Nanobody substitutions at the surface of a Euzebya TfoX N-terminal domain

The nanobody covers a surface of strands and loops on a TfoX N-terminal domain-containing protein from Euzebya, where methionines and aromatic side chains lie alongside lysines and arginines. All structures and binding effects described here are computed predictions, not experimental findings.

Target sequence: MGEKGARLTADATARAEQLVEEWQPLGPVTSKKMFGGHGIFHDGSMFGMVDSKADVFLKARGEDSRVFEDAGSTKHGRMPYWSVPPTVADDEALLREWAQHAIDGIDR

Starting nanobody: QVQLQESGGGLVQAGGSLRLSCAASGSIAGIDMVGWYRQAPGKQREFVAISFDGRTDYAGSVKGRFTISRDNAKNTVYLQMNSLEPEDTAVYYCNVETEEREYWGQGTQVTVSA

Predicted starting complex, target first:
Amino acid sequence: MGEKGARLTADATARAEQLVEEWQPLGPVTSKKMFGGHGIFHDGSMFGMVDSKADVFLKARGEDSRVFEDAGSTKHGRMPYWSVPPTVADDEALLREWAQHAIDGIDR
Amino acid sequence: QVQLQESGGGLVQAGGSLRLSCAASGSIAGIDMVGWYRQAPGKQREFVAISFDGRTDYAGSVKGRFTISRDNAKNTVYLQMNSLEPEDTAVYYCNVETEEREYWGQGTQVTVSA
């Protein structure tokens, strides 16, 4: 992996570590490397992803996805993971609210 | 509704191999995200292997030793586990993610003795 590729991977790792730290008030949040980025888990259940470009995706299905659709998020293929627009991704408090929304959907 | 049932676990000596199967009660052909997780005593459930959007990836501790695959005609997901180590001892769960809901199997015990 070249210097550019190594730096992108480091940026994704830094973002995932930041989110895990910031999201501790939401419960036991952890991350694991996958696909050049990270899967984000709450109590062992995946609810988010940070891709290799450090972009954040959050899980939502059915009625829970309306928040994402209204904000202009796009779904990752046929998976229930939605992009987080920059206005949300750059706002720690708002992003935490969206993360809590995704976590609440796990048990639904 | 999809029901998942794991099989193929058991007791094996270190260095051995096992193939886990996860039989689905319905079609999995259109599902892009399937995976295997494991839970050892006293630990949280952890990611082992994932097949997502045509790509596969693995936890670092199993990469090169474990292989996830699937047979859509049999509605079955597999985990081939080679070069097993005592640290691989756990209950293994398969997971299927659809647009509508997430499905988990009941688990199969894998025990690797020294």

Numbering is sequential along each chain and follows no antibody scheme. Substitutions are always in the binder. Each variant is compared with the parent, the best design so far, and its substitutions are kept only if it becomes the new parent.

Relative to the starting design, F52M with E102G strengthens the predicted association. In CDR2, M52 keeps the phenylalanine's contacts with target F35 and M79 and trades H76 for M49, perhaps because a flexible chain fits better among methionines. In CDR3, G102 gives up a salt bridge to target K59. Neither change can be credited alone, and this variant becomes the parent.

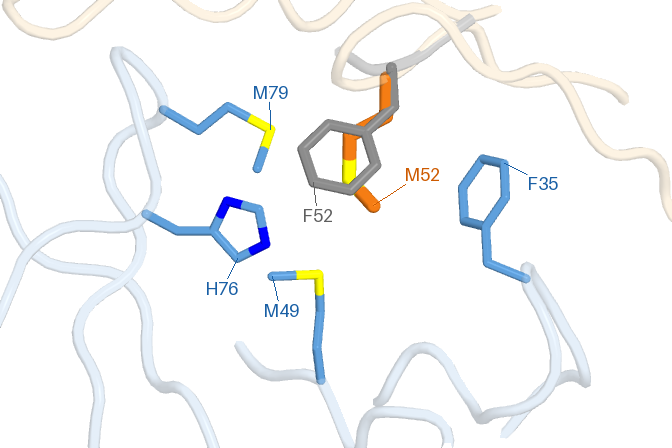
F52M beside target F35, M49, H76 and M79, with the old side chain gray, the new one orange and target residues blue. Only one of the repeated predictions is pictured each time, with dashes for its possible hydrogen bonds; the text goes by what most predictions agree on, which may be fewer bonds.

Against the target, the D32G/D57S variant is predicted to perform worse than the parent. CDR1 position 32 loses its salt bridge to target R78, which binder D53 takes up, while binder R70 comes close to that like charge. In CDR2, S57 still rests on target M34 and F35 but lacks the aspartate's hydrogen bond to the F35 backbone.

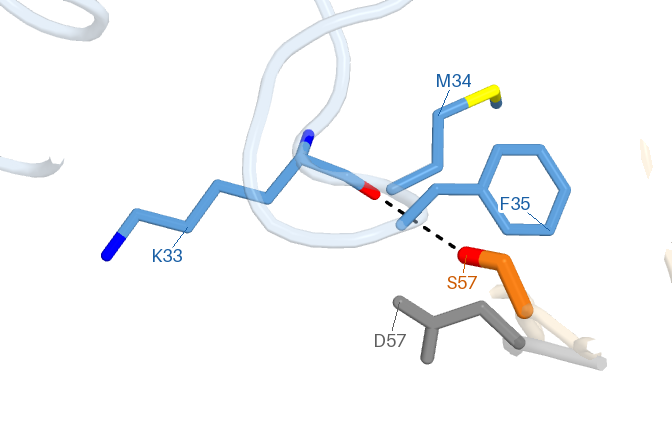
D57S with target K33, M34 and F35.

Should I50V and D53T be adopted in CDR2, the target is expected to be held more weakly. V50 still meets target F35, T53 gains contact with target M79, and binder D32 adds a hydrogen bond to the target's R78 backbone. These contacts do not explain the decline.

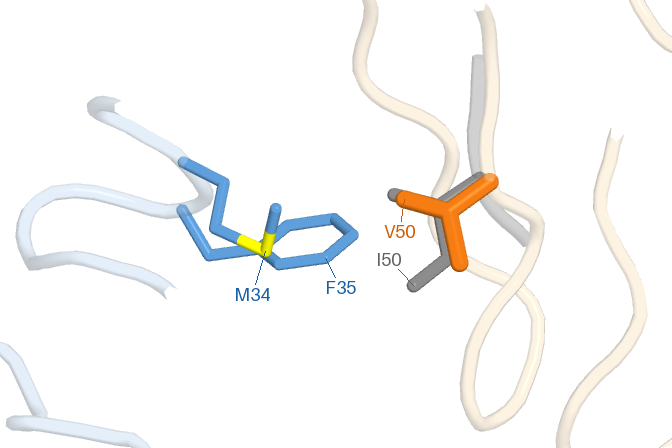
I50V with target M34 and F35.

The I50R/G102R variant is predicted to bind far less avidly than the parent. No reliable complex emerges, so any explanation is inference. One arginine replaces a nonpolar contact with target F35, and the other brings positive charge near target R61 and R108.

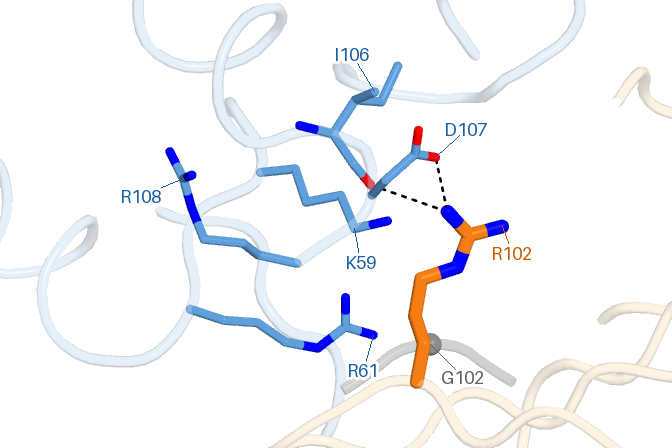
G102R with target K59, R61, I106, D107 and R108.

It seems from the prediction that the D32W/E100W/R101W/G102Q variant binds much less strongly than the parent. W32 exchanges the salt bridge to target R78 for contact with M79, P80 and Y81, while binder M33 loses target M46, M79 and Y81, suggesting that the large ring displaces its neighbor. The CDR3 tryptophans only graze target R61, and the backbone hydrogen bond from position 101 disappears. Q102 gains one to the target's I106 backbone.

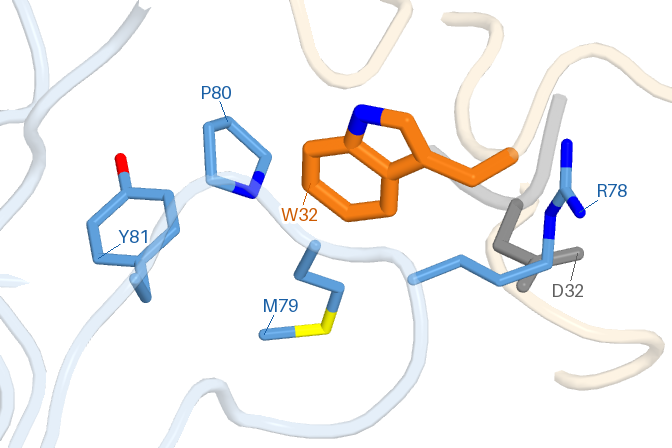
D32W with target R78, M79, P80 and Y81.

Relative to the parent, D57Y with T98R greatly weakens the predicted association. The binder has no dependable placement. Tyrosine may be too large for the aspartate's site against target M34 and F35, and arginine adds a like charge where binder T98 hydrogen-bonds to target R61 through its backbone.

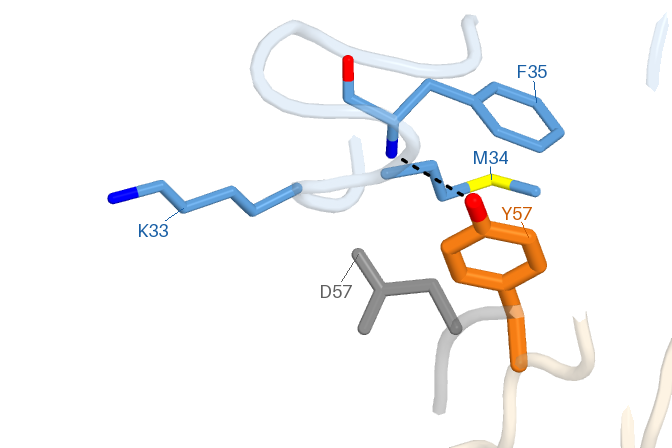
D57Y with target K33, M34 and F35.

The D53Y/T98S/R101W/G102E variant performs worse than the parent in the prediction. Position 53, formerly at the fringe, now lies against target M79 and hydrogen-bonds to the backbone of H76, R78 and M79. E102 forms salt bridges with target K59 and R61, and S98 and W101 preserve their backbone bonds to R61. However, binder M33 loses target M46 and Y81, and binder M52 loses target M49. The polar gains may come at the expense of nonpolar packing.

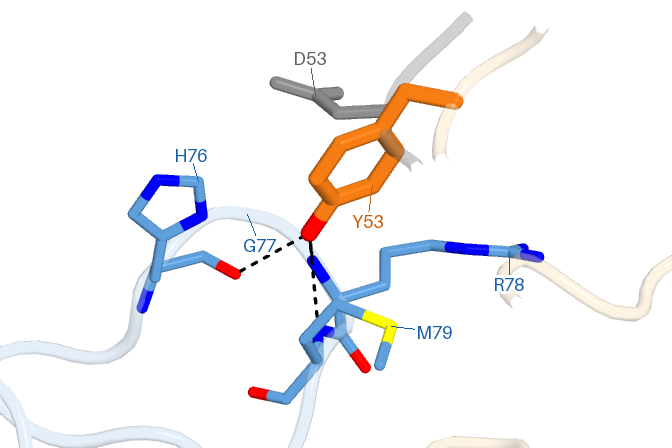
D53Y with target H76, G77, R78 and M79.

With M52I and E99Y, the target is expected to be held far more weakly. The branched I52 retains target F35 and M79 but no longer reaches M49. In CDR3, Y99 lies against target K75, P80 and W82 and makes a backbone hydrogen bond to R61, but gives up the glutamate's salt bridge to K75 and contact with R78.

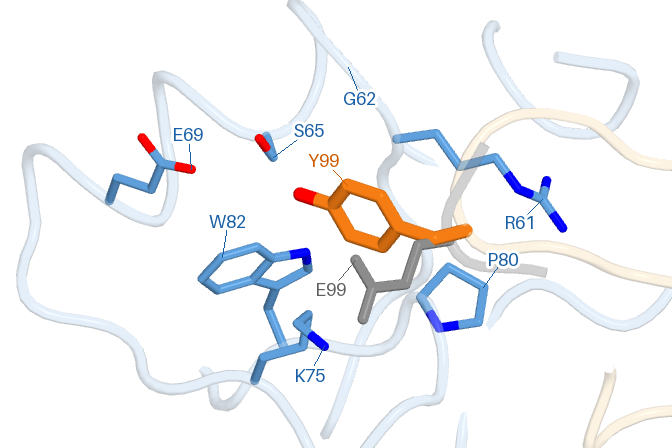
E99Y with target R61, K75, P80 and W82.

The G30D/E99Y variant is likely, as modelled, to bind much less avidly than the parent. In CDR1, D30 keeps its backbone hydrogen bond to target R78 and adds a salt bridge. Y99 again touches target K75 without pairing with its charge. Because this variant shares E99Y with the last, the missing glutamate is a plausible common cause.

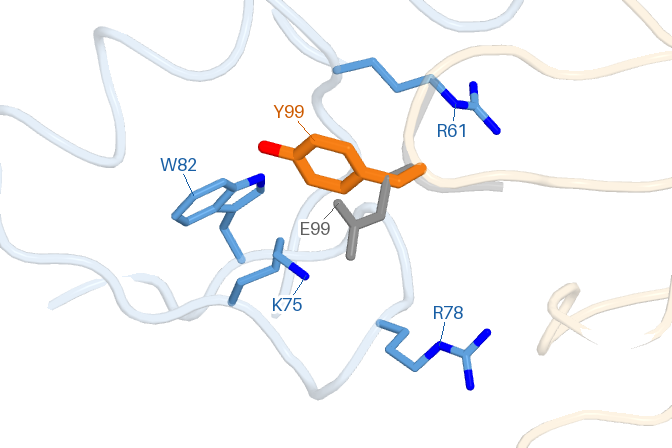
E99Y with target R61, K75, R78 and W82.

The M33I/T98S/E100Y/R101W variant appears, by prediction, to bind more strongly than the parent. In CDR1, I33 keeps target M79 and Y81 while releasing M46. S98 and W101 retain backbone hydrogen bonds to target R61, which Y100, like the glutamate before it, only brushes. Binder D53 now meets target M79, and binder E99 gains a backbone-to-backbone hydrogen bond with target R78, so the loops may sit more closely. No single substitution is isolated, and all four pass into the new parent.

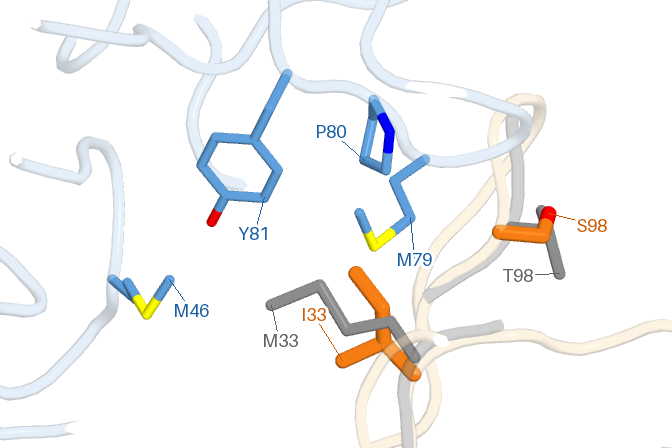
M33I and T98S with target M46, M79, P80 and Y81.

Compared with this parent, I50M with R55V sharply weakens the predicted association. M50 reaches beyond target F35 to M34 and M46, and CDR2 residue V55 still touches F35, but the binder shifts. Its framework Y37 leaves target F41, its D53 leaves target M79, and its S98 loses the bond to target R61. A wider local contact seems to cost the fit elsewhere.

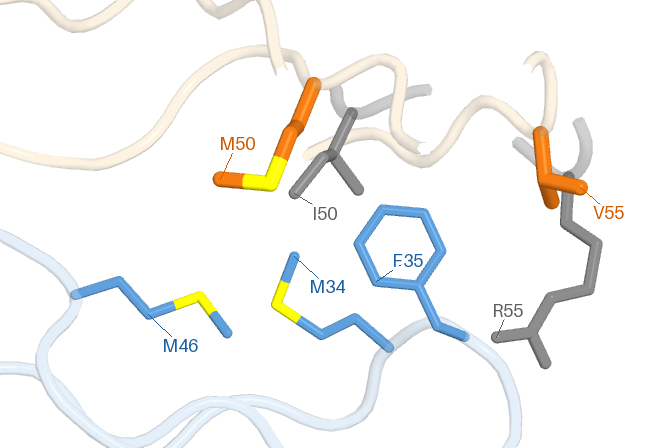
I50M and R55V with target M34, F35 and M46.

Against the target, the D53M/D57G/E99A/Y100K variant is predicted to perform far worse than the parent. It yields no trustworthy pose. It removes the acidic groups that bond to the target's F35 backbone and K75, alters a contact with M79, and adds a lysine near R61, any of which could contribute.

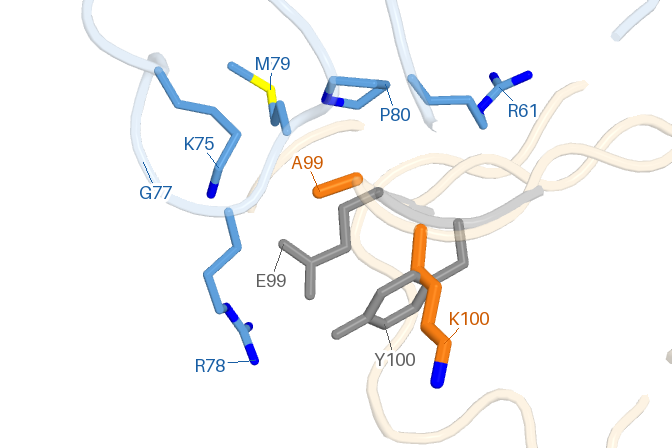
E99A and Y100K with target R61, K75, R78 and M79.

Should D57I and E97Y be adopted, the expected hold on the target is much weaker. The modelled binding position is uncertain. Isoleucine cannot make the aspartate's hydrogen bond to the target's F35 backbone, and tyrosine cannot replace the salt bridges from CDR3 residue E97 to target K59 and R61.

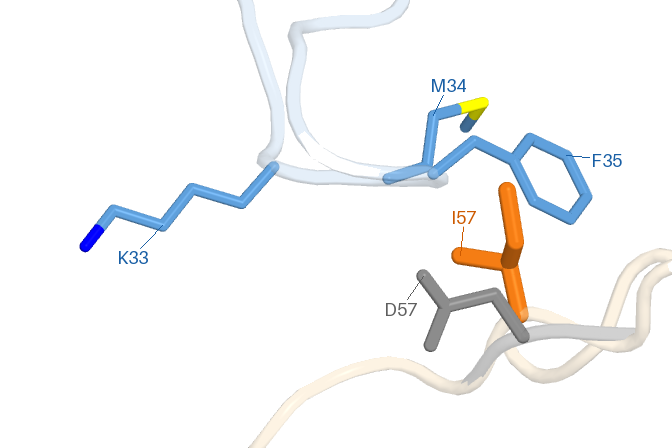
D57I, laid onto the parent's pose, with target K33, M34 and F35.

The D32E/A59I variant is predicted to bind more avidly than the parent. D32 by now only skims target R78 and M79, whereas the longer E32 lies against them and keeps its negative charge. In CDR2, I59 reaches target K32, where alanine made no stable contact. Added reach may help at either site, and this variant becomes the parent.

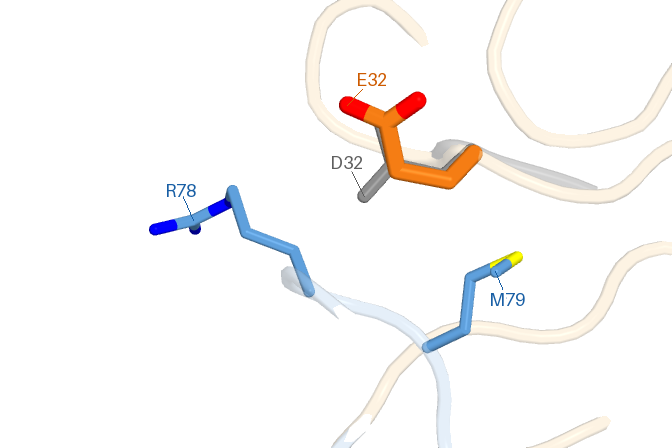
D32E with target R78 and M79.

In the prediction, the R55Y/Y100H variant seems to bind far less strongly than the parent. No convincing complex forms. Binder R55 had rested on target F35, and arginine can suit an aromatic ring through stacking or cation–π attraction. Y100 had little contact to lose, which casts more suspicion on position 55.

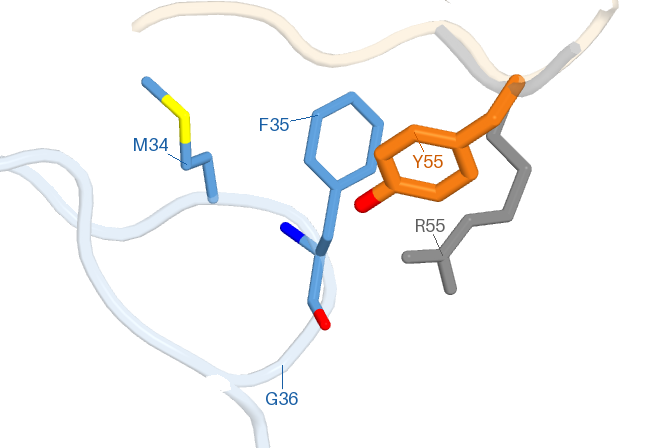
R55Y, laid onto the parent's pose, with target M34, F35 and G36.

Relative to the parent, E32L with S98T weakens the predicted association. L32 still meets target R78 and M79 but has no charge to complement the arginine, and T98 loses the backbone hydrogen bond to target R61. Binder Y100 gains target G62, while binder I33, M52 and E99 lose target Y81, M49 and R78, respectively. Threonine made the R61 bond in earlier designs, so its effect probably depends on its surroundings.

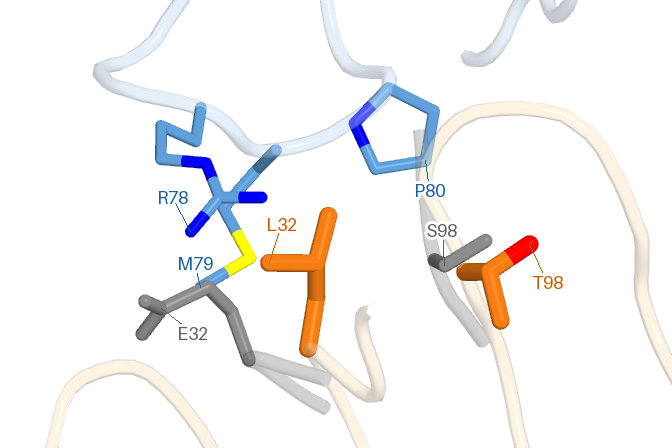
E32L and S98T with target R78, M79 and P80.

The D57A/Y100K variant is predicted to perform worse than the parent. A57 stays against target M34 and F35 without the hydrogen bond, and binder I50 loses contact with F35. K100 remains peripheral to target R61. As with serine at position 57, nonpolar contact alone appears insufficient.

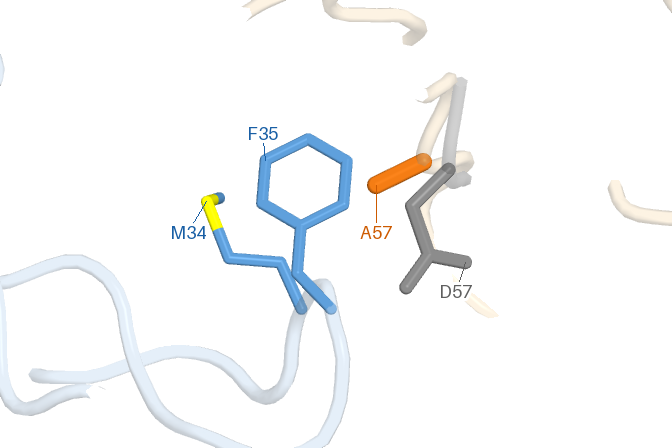
D57A with target M34 and F35.

With G30S, M52I, S98D and Y100V, the target is expected to be held far more weakly. No pose is reliable enough to explain why. Positions 30 and 100 made only marginal contacts, whereas binder S98 bonded to target R61, and isoleucine at 52 earlier failed to reach target M49.

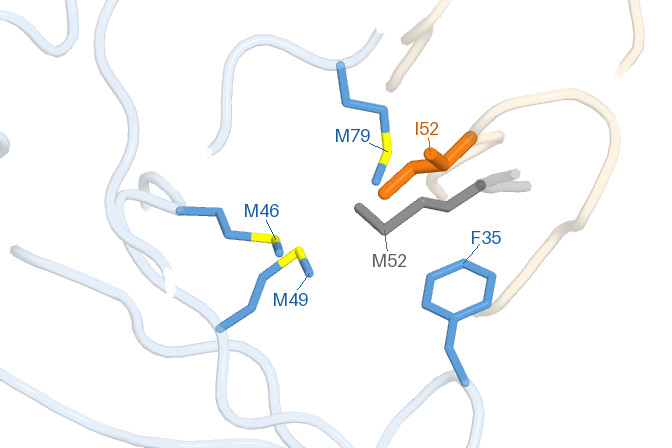
M52I with target F35, M46, M49 and M79.

The best design overall is the D32E/A59I variant, which carries D32E, M33I, F52M, A59I, T98S, E100Y, R101W and E102G. It has a confidently modelled interface and is predicted to bind far better than the start.

Final nanobody: QVQLQESGGGLVQAGGSLRLSCAASGSIAGIEIVGWYRQAPGKQREFVAISMDGRTDYIGSVKGRFTISRDNAKNTVYLQMNSLEPEDTAVYYCNVESEYWGYWGQGTQVTVSA

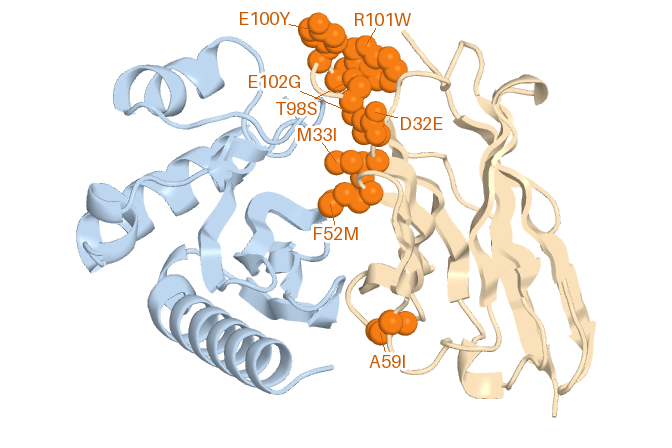
The whole final complex, with the target pale blue, the binder pale orange and side chains that differ from the start as orange spheres.

The predictions favor a binder that covers the target's nonpolar patch and sets acidic groups against its basic residues, although every variant combines substitutions and individual preferences remain inferences. Binder I33, I50 and M52 supply medium-sized nonpolar side chains for target M34, F35, M49, M79 and Y81, framework Y37 and F47 cover target F41, and I59 reaches target K32. Binder R55 rests on target F35, and D57 supplies a short hydrogen-bond acceptor for its backbone. Binder E97 pairs with target K59 and R61, E99 pairs with K75 and R78, and E32 lies against R78 and M79. Positions 98 and 101 engage target R61 through their backbones.

The predictions disfavor replacing binder I50, R55, D57, E97 or E99, placing isoleucine at 52 or tryptophan at 32, and adding positive charge to CDR3 near target R61. They also caution against new contacts that unseat the existing nonpolar packing.